Engineer: The target is a BadM/Rrf2 family transcriptional regulator from Clostridia: MRLTQASDYALRIVLHLSKKKGVVVEADTISEEEKIPKRFLLKICRDLIKAGIIESARGKNGGYVLAKNPEDITMKDVILAVEGTLALNRCQIDPSACSKRATGYCAVHKAFSSVMEIVAKEFEKYNFAELAKMDGN

The starting nanobody, numbered sequentially, is: QVQLVESGGGLVQPGGSLRLSCAASGSISSFRKIGWYRQAPGEQRESVASMQSDGSINYADSVKGRFTISRDNAKNTVALQMNSLKPEDTAVYYCHALERRRGGVDQYWGQGTQVTVSS

Backbone model:
């Protein structure tokens, strides 16, 4: 299993905002400090807003702020917001890509689904209040 | 449009006290967050104390135990009681608010009030 660059950047954005303790942070500041290209940052923030993880703030010195307390946001929440799913192979994402075309009863598909549930549960264990503490906040 | 007006700043000796007040033109009960920031010359603006709509209160570590934020919904004001003041507390203090709107928040700032702690 491989997480995309979008997941890496999304986790950095949410961690940055979590360390700011509810302070609005400008997009340019996040882009510069977290080394995220501005265009990519804006795209990821739209996904995070849609998922209710962050909010846009208008007005002087506007930007982004967490929509929830950091202890209520998990790594799973952030990864799903930008990836949509935690599928391990093509068969789980698109049943038509399964060479056997029997996803409902395929032993391999069932095994991947079980592993997927374990991975998802592990991501749920990490909230951003804890992650902010671990990062030397 | 929300307007925030600070008052209560001034010159005080170390160890002294001041009480800042912020009057809001909109209902304080509708704010997601309201509180105080400060900015010393040559420094970035920093959060000092804040109060969220869920009742949560946060203080900067440098002011815990010395500063107290409170609000009066009837007078539509937020106050910052500052005790045991130090020269390091010298700054312009700004009232700050986040008002809920559909799809996000609107951010508002007051014009600021000077606090100077000096012998």
């Amino acid at each position: 299993m491989r997480l995309t660059q979008a997941s890496d950047y999304a986790l950095r954005i949410v961690l940055h905002l979590s360390k700011k303790k509810g302070v609005v942070v400008e997009a340019d500041t996040i882009s510069e400090e977290e080394k995220i290209p501005k265009r990519f940052l804006l795209k990821i923030c739209r996904d995070l807003i849609k998922a209710g993880i962050i909010e846009s703030a208008r007005g002087k010195n506007g930007g982004y702020v967490l929509a929830k307390n950091p202890e209520d946001i998990t790594m799973k929440d952030v990864i799903l917001a930008v990836e949509g799913t935690l599928a391990l192979n093509r068969c789980q994402i698109d049943p038509s890509a399964c060479s056997k075309r029997a996803t409902g009863y395929c032993a391999v598909h069932k095994a991947f689904s079980s592993v997927m549930e374990i991975v998802a549960k592990e991501f749920e264990k990490y909230n951003f209040a804890e992650l902010a503490k671990m990062d030397g906040n | 449009q929300v307007q925030l007006v600070e008052s209560g700043g001034g010159l005080v000796q170390p160890g002294g006290s001041l009480r800042l007040s912020c009057a809001a033109s909109g209902s304080i009960s509708s704010f997601r967050k309201i509180g105080w920031y400060r900015q010393a010359p040559g420094e970035q603006r920093e959060s000092v104390a804040s109060m969220q709509s869920d009742g949560s209160i946060n203080y900067a570590d440098s002011v815990k135990g010395r500063f107290t934020i409170s609000r009066d919904n009837a007078k539509n004001t937020v106050a910052l009681q500052m005790n045991s003041l130090k020269p390091e507390d010298t700054a312009v203090y700004y009232c700050h608010a986040l008002e809920r709107r559909r799809g996000g928040v609107d951010q508002y700032w007051g014009q600021g009030t000077q606090v100077t702690v000096s012998s």

Analyst: All structures and binding effects here are model predictions, with no assay behind them.

Engineer: Determine whether changing the nanobody's arginine 32 to tryptophan, lysine 33 to glutamate and arginine 101 to aspartate retains, exceeds or falls short of the starting binding.

Analyst: It is predicted to fall far short, with no reliable pose. In CDR1, Arg32 salt-bridges the target's Glu55 and hydrogen-bonds its Leu66 backbone, while Lys33 bonds its Gly22 backbone. Losing these may outweigh relieving CDR3 Arg101's repulsion with the target's Arg58.

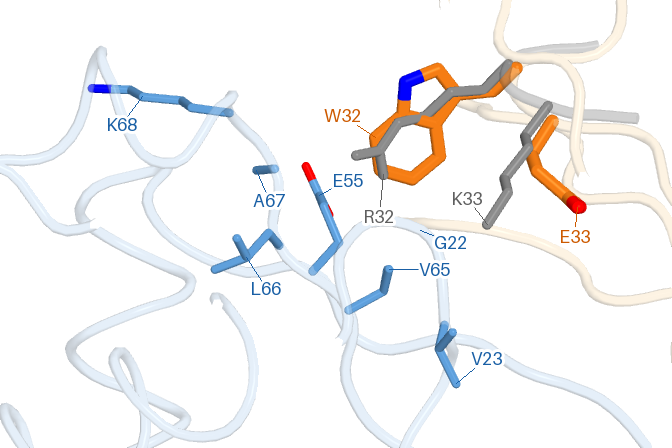
Arginine 32 to tryptophan and lysine 33 to glutamate near target Gly22 and Glu55, with old side chains gray, new ones orange and target residues blue. Dashes in these pictures mark polar contacts in a single prediction; the text follows the consensus of the predictions, so the two can differ.

Engineer: Describe the change in predicted affinity from glycine 103 to serine, glycine 104 to proline and valine 105 to asparagine.

Analyst: It falls sharply, and the placement becomes uncertain. CDR3's Val105 pairs backbones with the target's Ser56 and Arg58 and rests on its Ala57. A stiffer loop or a polar side chain might disturb that pairing.

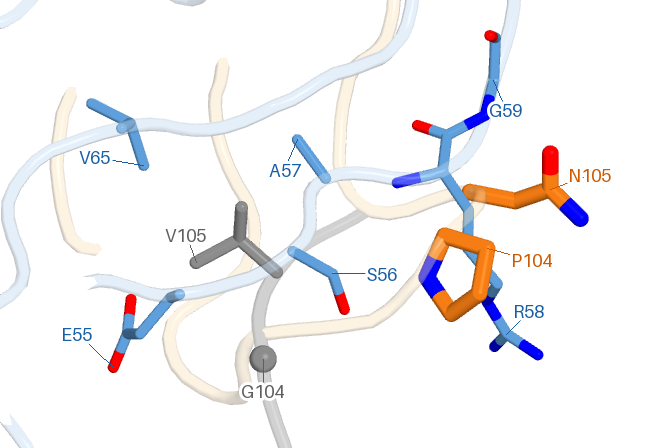
Valine 105 to asparagine and glycine 104 to proline, overlaid on the earlier pose by target Ser56 to Arg58.

Engineer: What does arginine 32 to phenylalanine do to binding?

Analyst: It greatly weakens predicted binding, leaving no dependable pose. The ring cannot reproduce the bonds to the target's Glu55 and Leu66, which the starting design apparently needs.

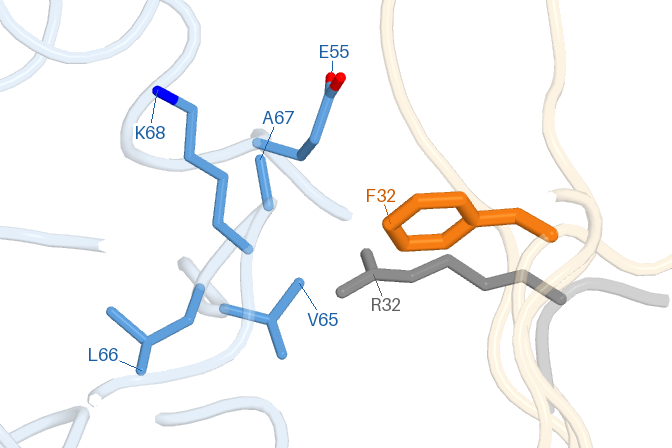
Arginine 32 to phenylalanine beside target Glu55 and Leu66.

Engineer: Do arginine 32 to glutamate, glycine 103 to aspartate and aspartate 106 to asparagine leave the target bound more firmly?

Analyst: No, much less firmly in the model, which finds no convincing pose. Glu32 could repel the target's Glu55, and neutralizing CDR3's Asp106 removes a salt bridge with the target's Arg58.

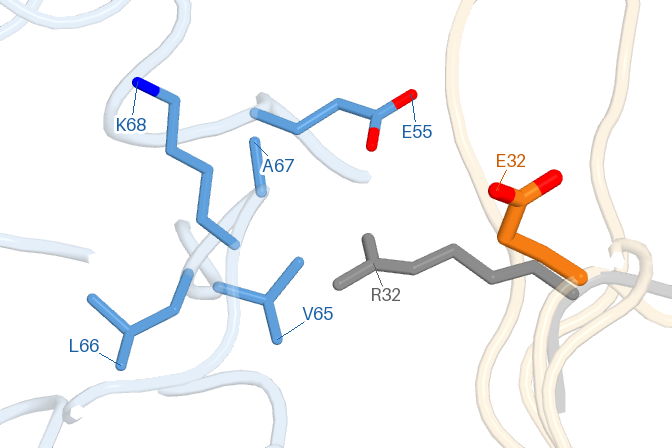
Arginine 32 to glutamate near target Glu55.

Engineer: Do arginine 32 to aspartate, leucine 98 to alanine and aspartate 106 to asparagine bring a gain in affinity?

Analyst: No, predicted affinity drops steeply, with no settled pose. Both salt bridges are again forfeited, and alanine probably cannot reach the target's Val24 as CDR3's Leu98 does.

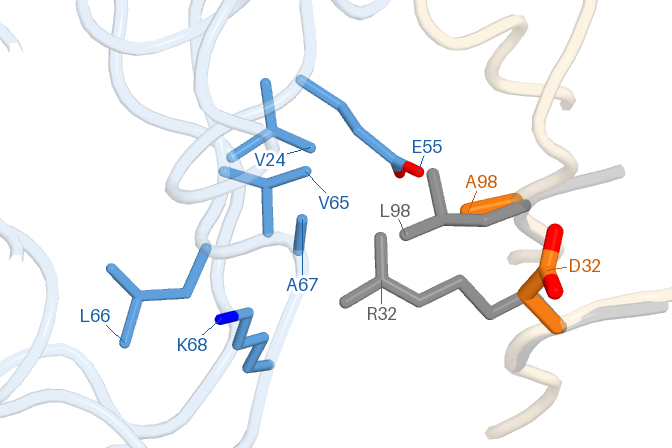
Arginine 32 to aspartate and leucine 98 to alanine, overlaid on the earlier pose by target Glu55 and Val24.

Engineer: How do arginine 32 to phenylalanine, lysine 33 to valine and asparagine 58 to glycine compare with the running best?

Analyst: They exceed its predicted binding and carry forward. Phe32 trades polar bonds for packing on the target's Val65 and Ala67, and Val33 lies against its Gly22. CDR2's position 58 makes no steady contact either way.

Elsewhere, the nanobody's Ser47, Asp54 and Arg100 gain contacts with the target's Val23, Asn69 and Ala67 respectively, while its Arg101 and Gln107 lose some hold on the target's Arg58. Since phenylalanine alone fares badly, it seems to need one or both companion substitutions.

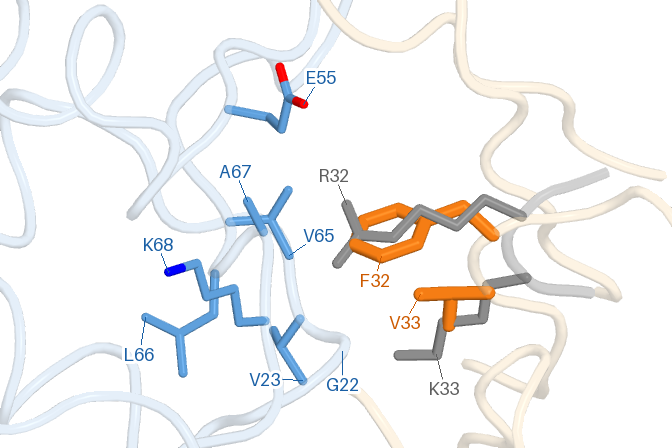
Arginine 32 to phenylalanine and lysine 33 to valine by target Gly22, Val65 and Ala67.

Engineer: How does predicted affinity respond to valine 33 to serine, leucine 98 to asparagine and glycine 104 to tyrosine?

Analyst: It falls a long way, with no trustworthy pose. Val33 covers the target's Gly22 and Leu98 its Val24 and Val65, so polar replacements plausibly spoil nonpolar packing. The tyrosine's own effect cannot be separated.

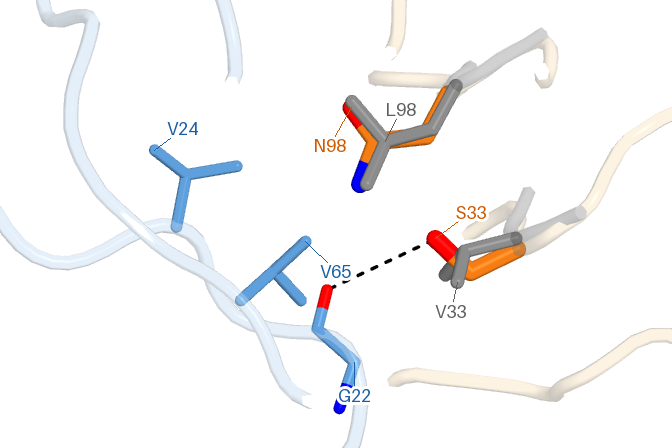
Leucine 98 to asparagine and valine 33 to serine near target Gly22, Val24 and Val65.

Engineer: What do serine 50 to glutamate, isoleucine 57 to alanine and glutamine 107 to glycine do to binding?

Analyst: They weaken it severely in the prediction, leaving the pose unresolved. The two CDR2 residues only graze the target. CDR3's Gln107, however, contacts the target's Val24 and Ala57 and bonds its backbone at Arg58, Lys60 and Asn61, making it the likeliest loss.

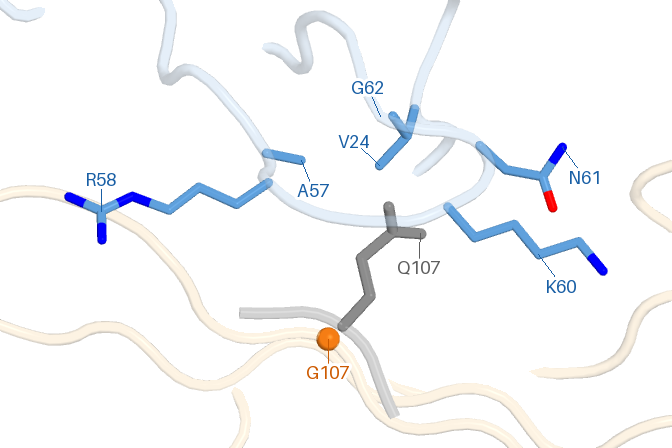
Glutamine 107 to glycine, overlaid on the earlier pose by target Lys60 and Asn61.

Engineer: Is the target held more firmly with isoleucine 57 to leucine, arginine 100 to asparagine and glutamine 107 to valine?

Analyst: No, far less firmly by prediction, without a clear pose. CDR3's Arg100 salt-bridges the target's Glu55 and bonds its Ala67 backbone. Asparagine lacks that charge and reach, and valine lacks Gln107's hydrogen-bonding amide; either could matter.

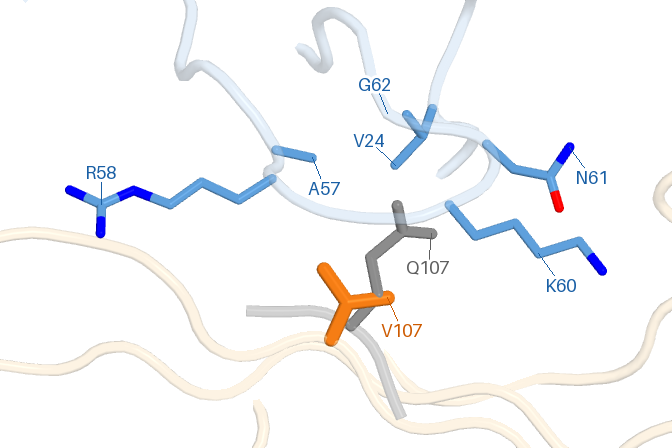
Glutamine 107 to valine, overlaid on the earlier pose by target Ala57 and Asn61.

Engineer: Is affinity gained with serine 50 to alanine, glycine 103 to asparagine and valine 105 to isoleucine?

Analyst: No, predicted affinity is reduced. Ala50 settles against the target's Gly22, Asn103 brushes its Arg58, and Ile105 keeps the backbone pairing while adding contact with its Ser56. These contacts don't explain the decline.

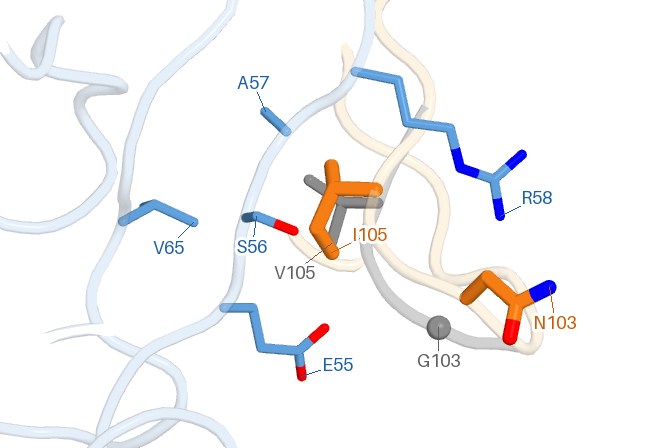
Valine 105 to isoleucine and glycine 103 to asparagine by target Ser56 to Arg58.

Engineer: Determine how the glutamine 52 to leucine variant compares with the running best.

Analyst: It exceeds it in predicted binding and takes its place. CDR2's Gln52 only skims the target's Lys21, Gly22 and Asn69, whereas leucine packs against that lysine, whose long hydrocarbon stem probably suits a nonpolar partner. The nanobody's Arg102 also gains a backbone hydrogen bond to the target's Arg58.

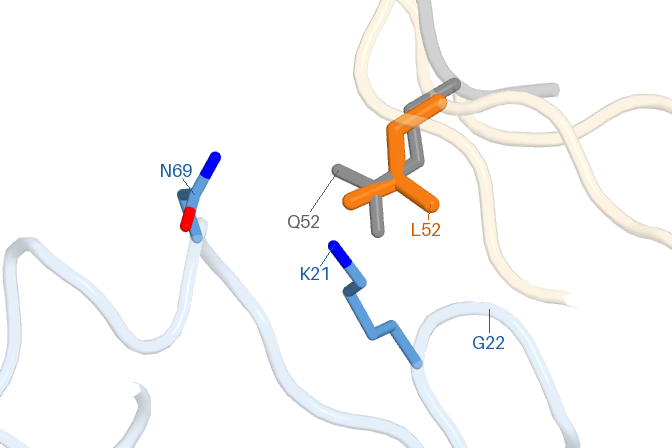
Glutamine 52 to leucine beside target Lys21.

Engineer: Describe predicted affinity after glycine 58 to asparagine, arginine 101 to proline and glycine 103 to threonine.

Analyst: It falls heavily, and no credible pose emerges. All three original residues hardly meet the target, so lost contacts explain little. Proline and the glycine replacements may restrict loop shape.

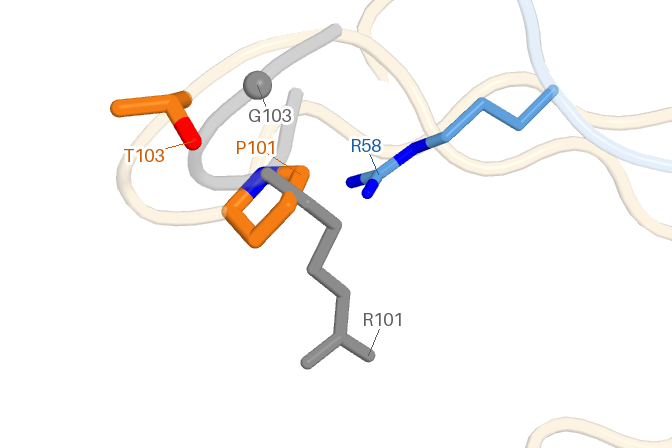
Glycine 103 to threonine and arginine 101 to proline near target Arg58.

Engineer: What happens to binding with leucine 98 to arginine, glycine 103 to proline and aspartate 106 to serine?

Analyst: It is predicted to weaken greatly, with the placement in doubt. Arginine would bring charge against the target's Val24 and Val65, serine gives up the salt bridge to its Arg58, and proline may constrain CDR3.

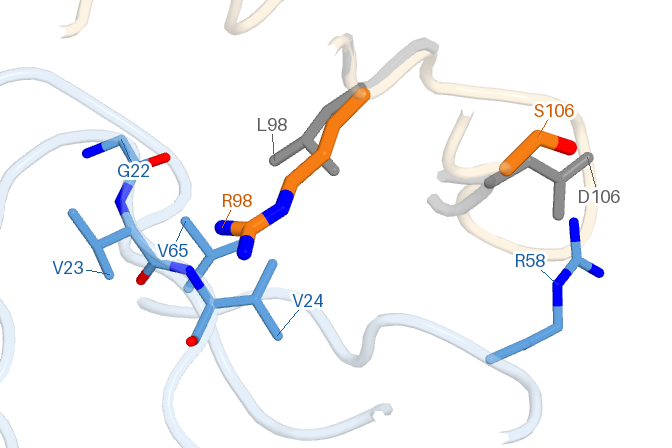
Leucine 98 to arginine and aspartate 106 to serine, overlaid on the earlier pose by target Val24, Arg58 and Val65.

Engineer: Do phenylalanine 31 to leucine, isoleucine 57 to threonine and glycine 104 to tyrosine give a firmer hold?

Analyst: Yes, the modelled hold is firmer, making this the running best. Where glycine offers almost nothing, Tyr104 packs on and hydrogen-bonds the target's Arg58, though the nanobody's Arg102 loses its bond there. Position 31 still makes no steady contact, and Thr57 keeps a backbone bond to the target's Lys21. An aromatic ring suits arginine's flat charged group, so tyrosine is a plausible but unisolated contributor.

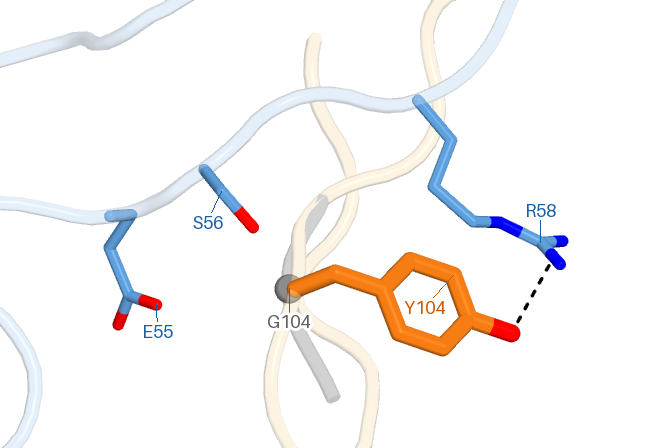
Glycine 104 to tyrosine beside target Arg58.

Engineer: Do phenylalanine 32 to lysine, glycine 58 to asparagine and valine 105 to leucine improve affinity?

Analyst: No, they reduce predicted affinity. Lys32 restores bonds to the target's Glu55 and Leu66, Asn58 bonds its Lys21 backbone, and Leu105 keeps the backbone pairing. But the nanobody's Ser50 and Leu52 lose their grip on the target's Lys21 and Gly22, which may outweigh those additions.

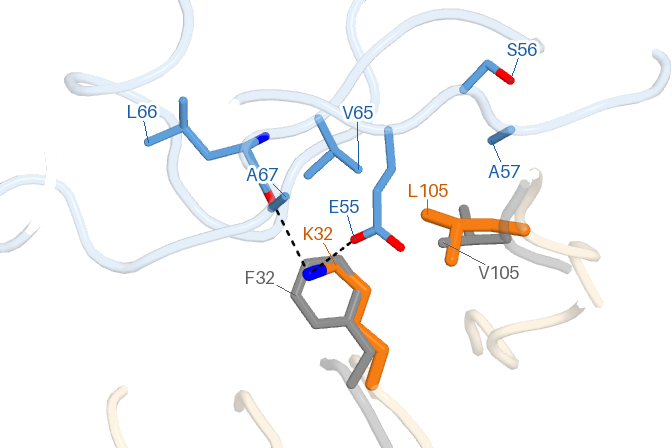
Valine 105 to leucine and phenylalanine 32 to lysine by target Glu55, Ala57 and Leu66.

Engineer: Which design is best overall?

Analyst: The one from the step introducing Leu31, Thr57 and Tyr104, which also carries Phe32, Val33, Leu52 and Gly58. It is predicted to bind far better than the start, with a moderately confident interface: QVQLVESGGGLVQPGGSLRLSCAASGSISSLFVIGWYRQAPGEQRESVASMLSDGSTGYADSVKGRFTISRDNAKNTVALQMNSLKPEDTAVYYCHALERRRGYVDQYWGQGTQVTVSS

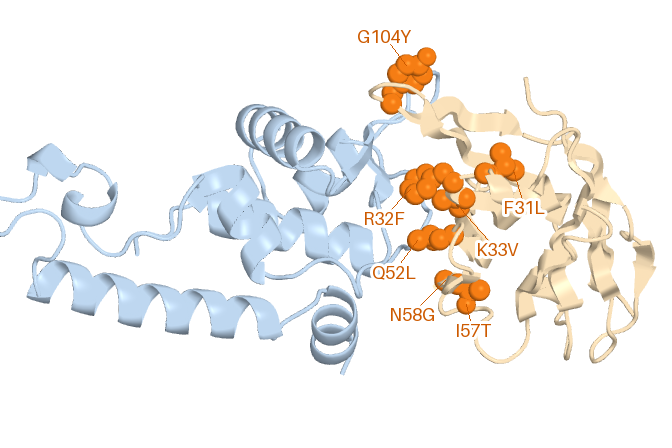
The final complex, with target pale blue, nanobody pale orange and substituted side chains as orange spheres.

Engineer: What does this target want from a binder?

Analyst: The predictions favor nonpolar packing: Phe32 on the target's Val65 and Ala67, Val33 on its Gly22, Leu98 on its Val24 and Val65, and Leu52 on its Lys21, the only gain isolated to one substitution.

Around that, they favor Arg100 pairing with the target's Glu55, Tyr104 against its Arg58, Val105 pairing backbones with its Ser56 and Arg58, and Gln107's amide reaching its Asn61 backbone. Small polar CDR2 residues supply hydrogen bonds to the target's Lys21 and Asn69.

They disfavor acids at nanobody position 32, or phenylalanine there without its companions. Judging only from combined substitutions, they also disfavor polar residues at 98, prolines in CDR3, larger side chains at 105, and replacing Gly103, Asp106 or Gln107.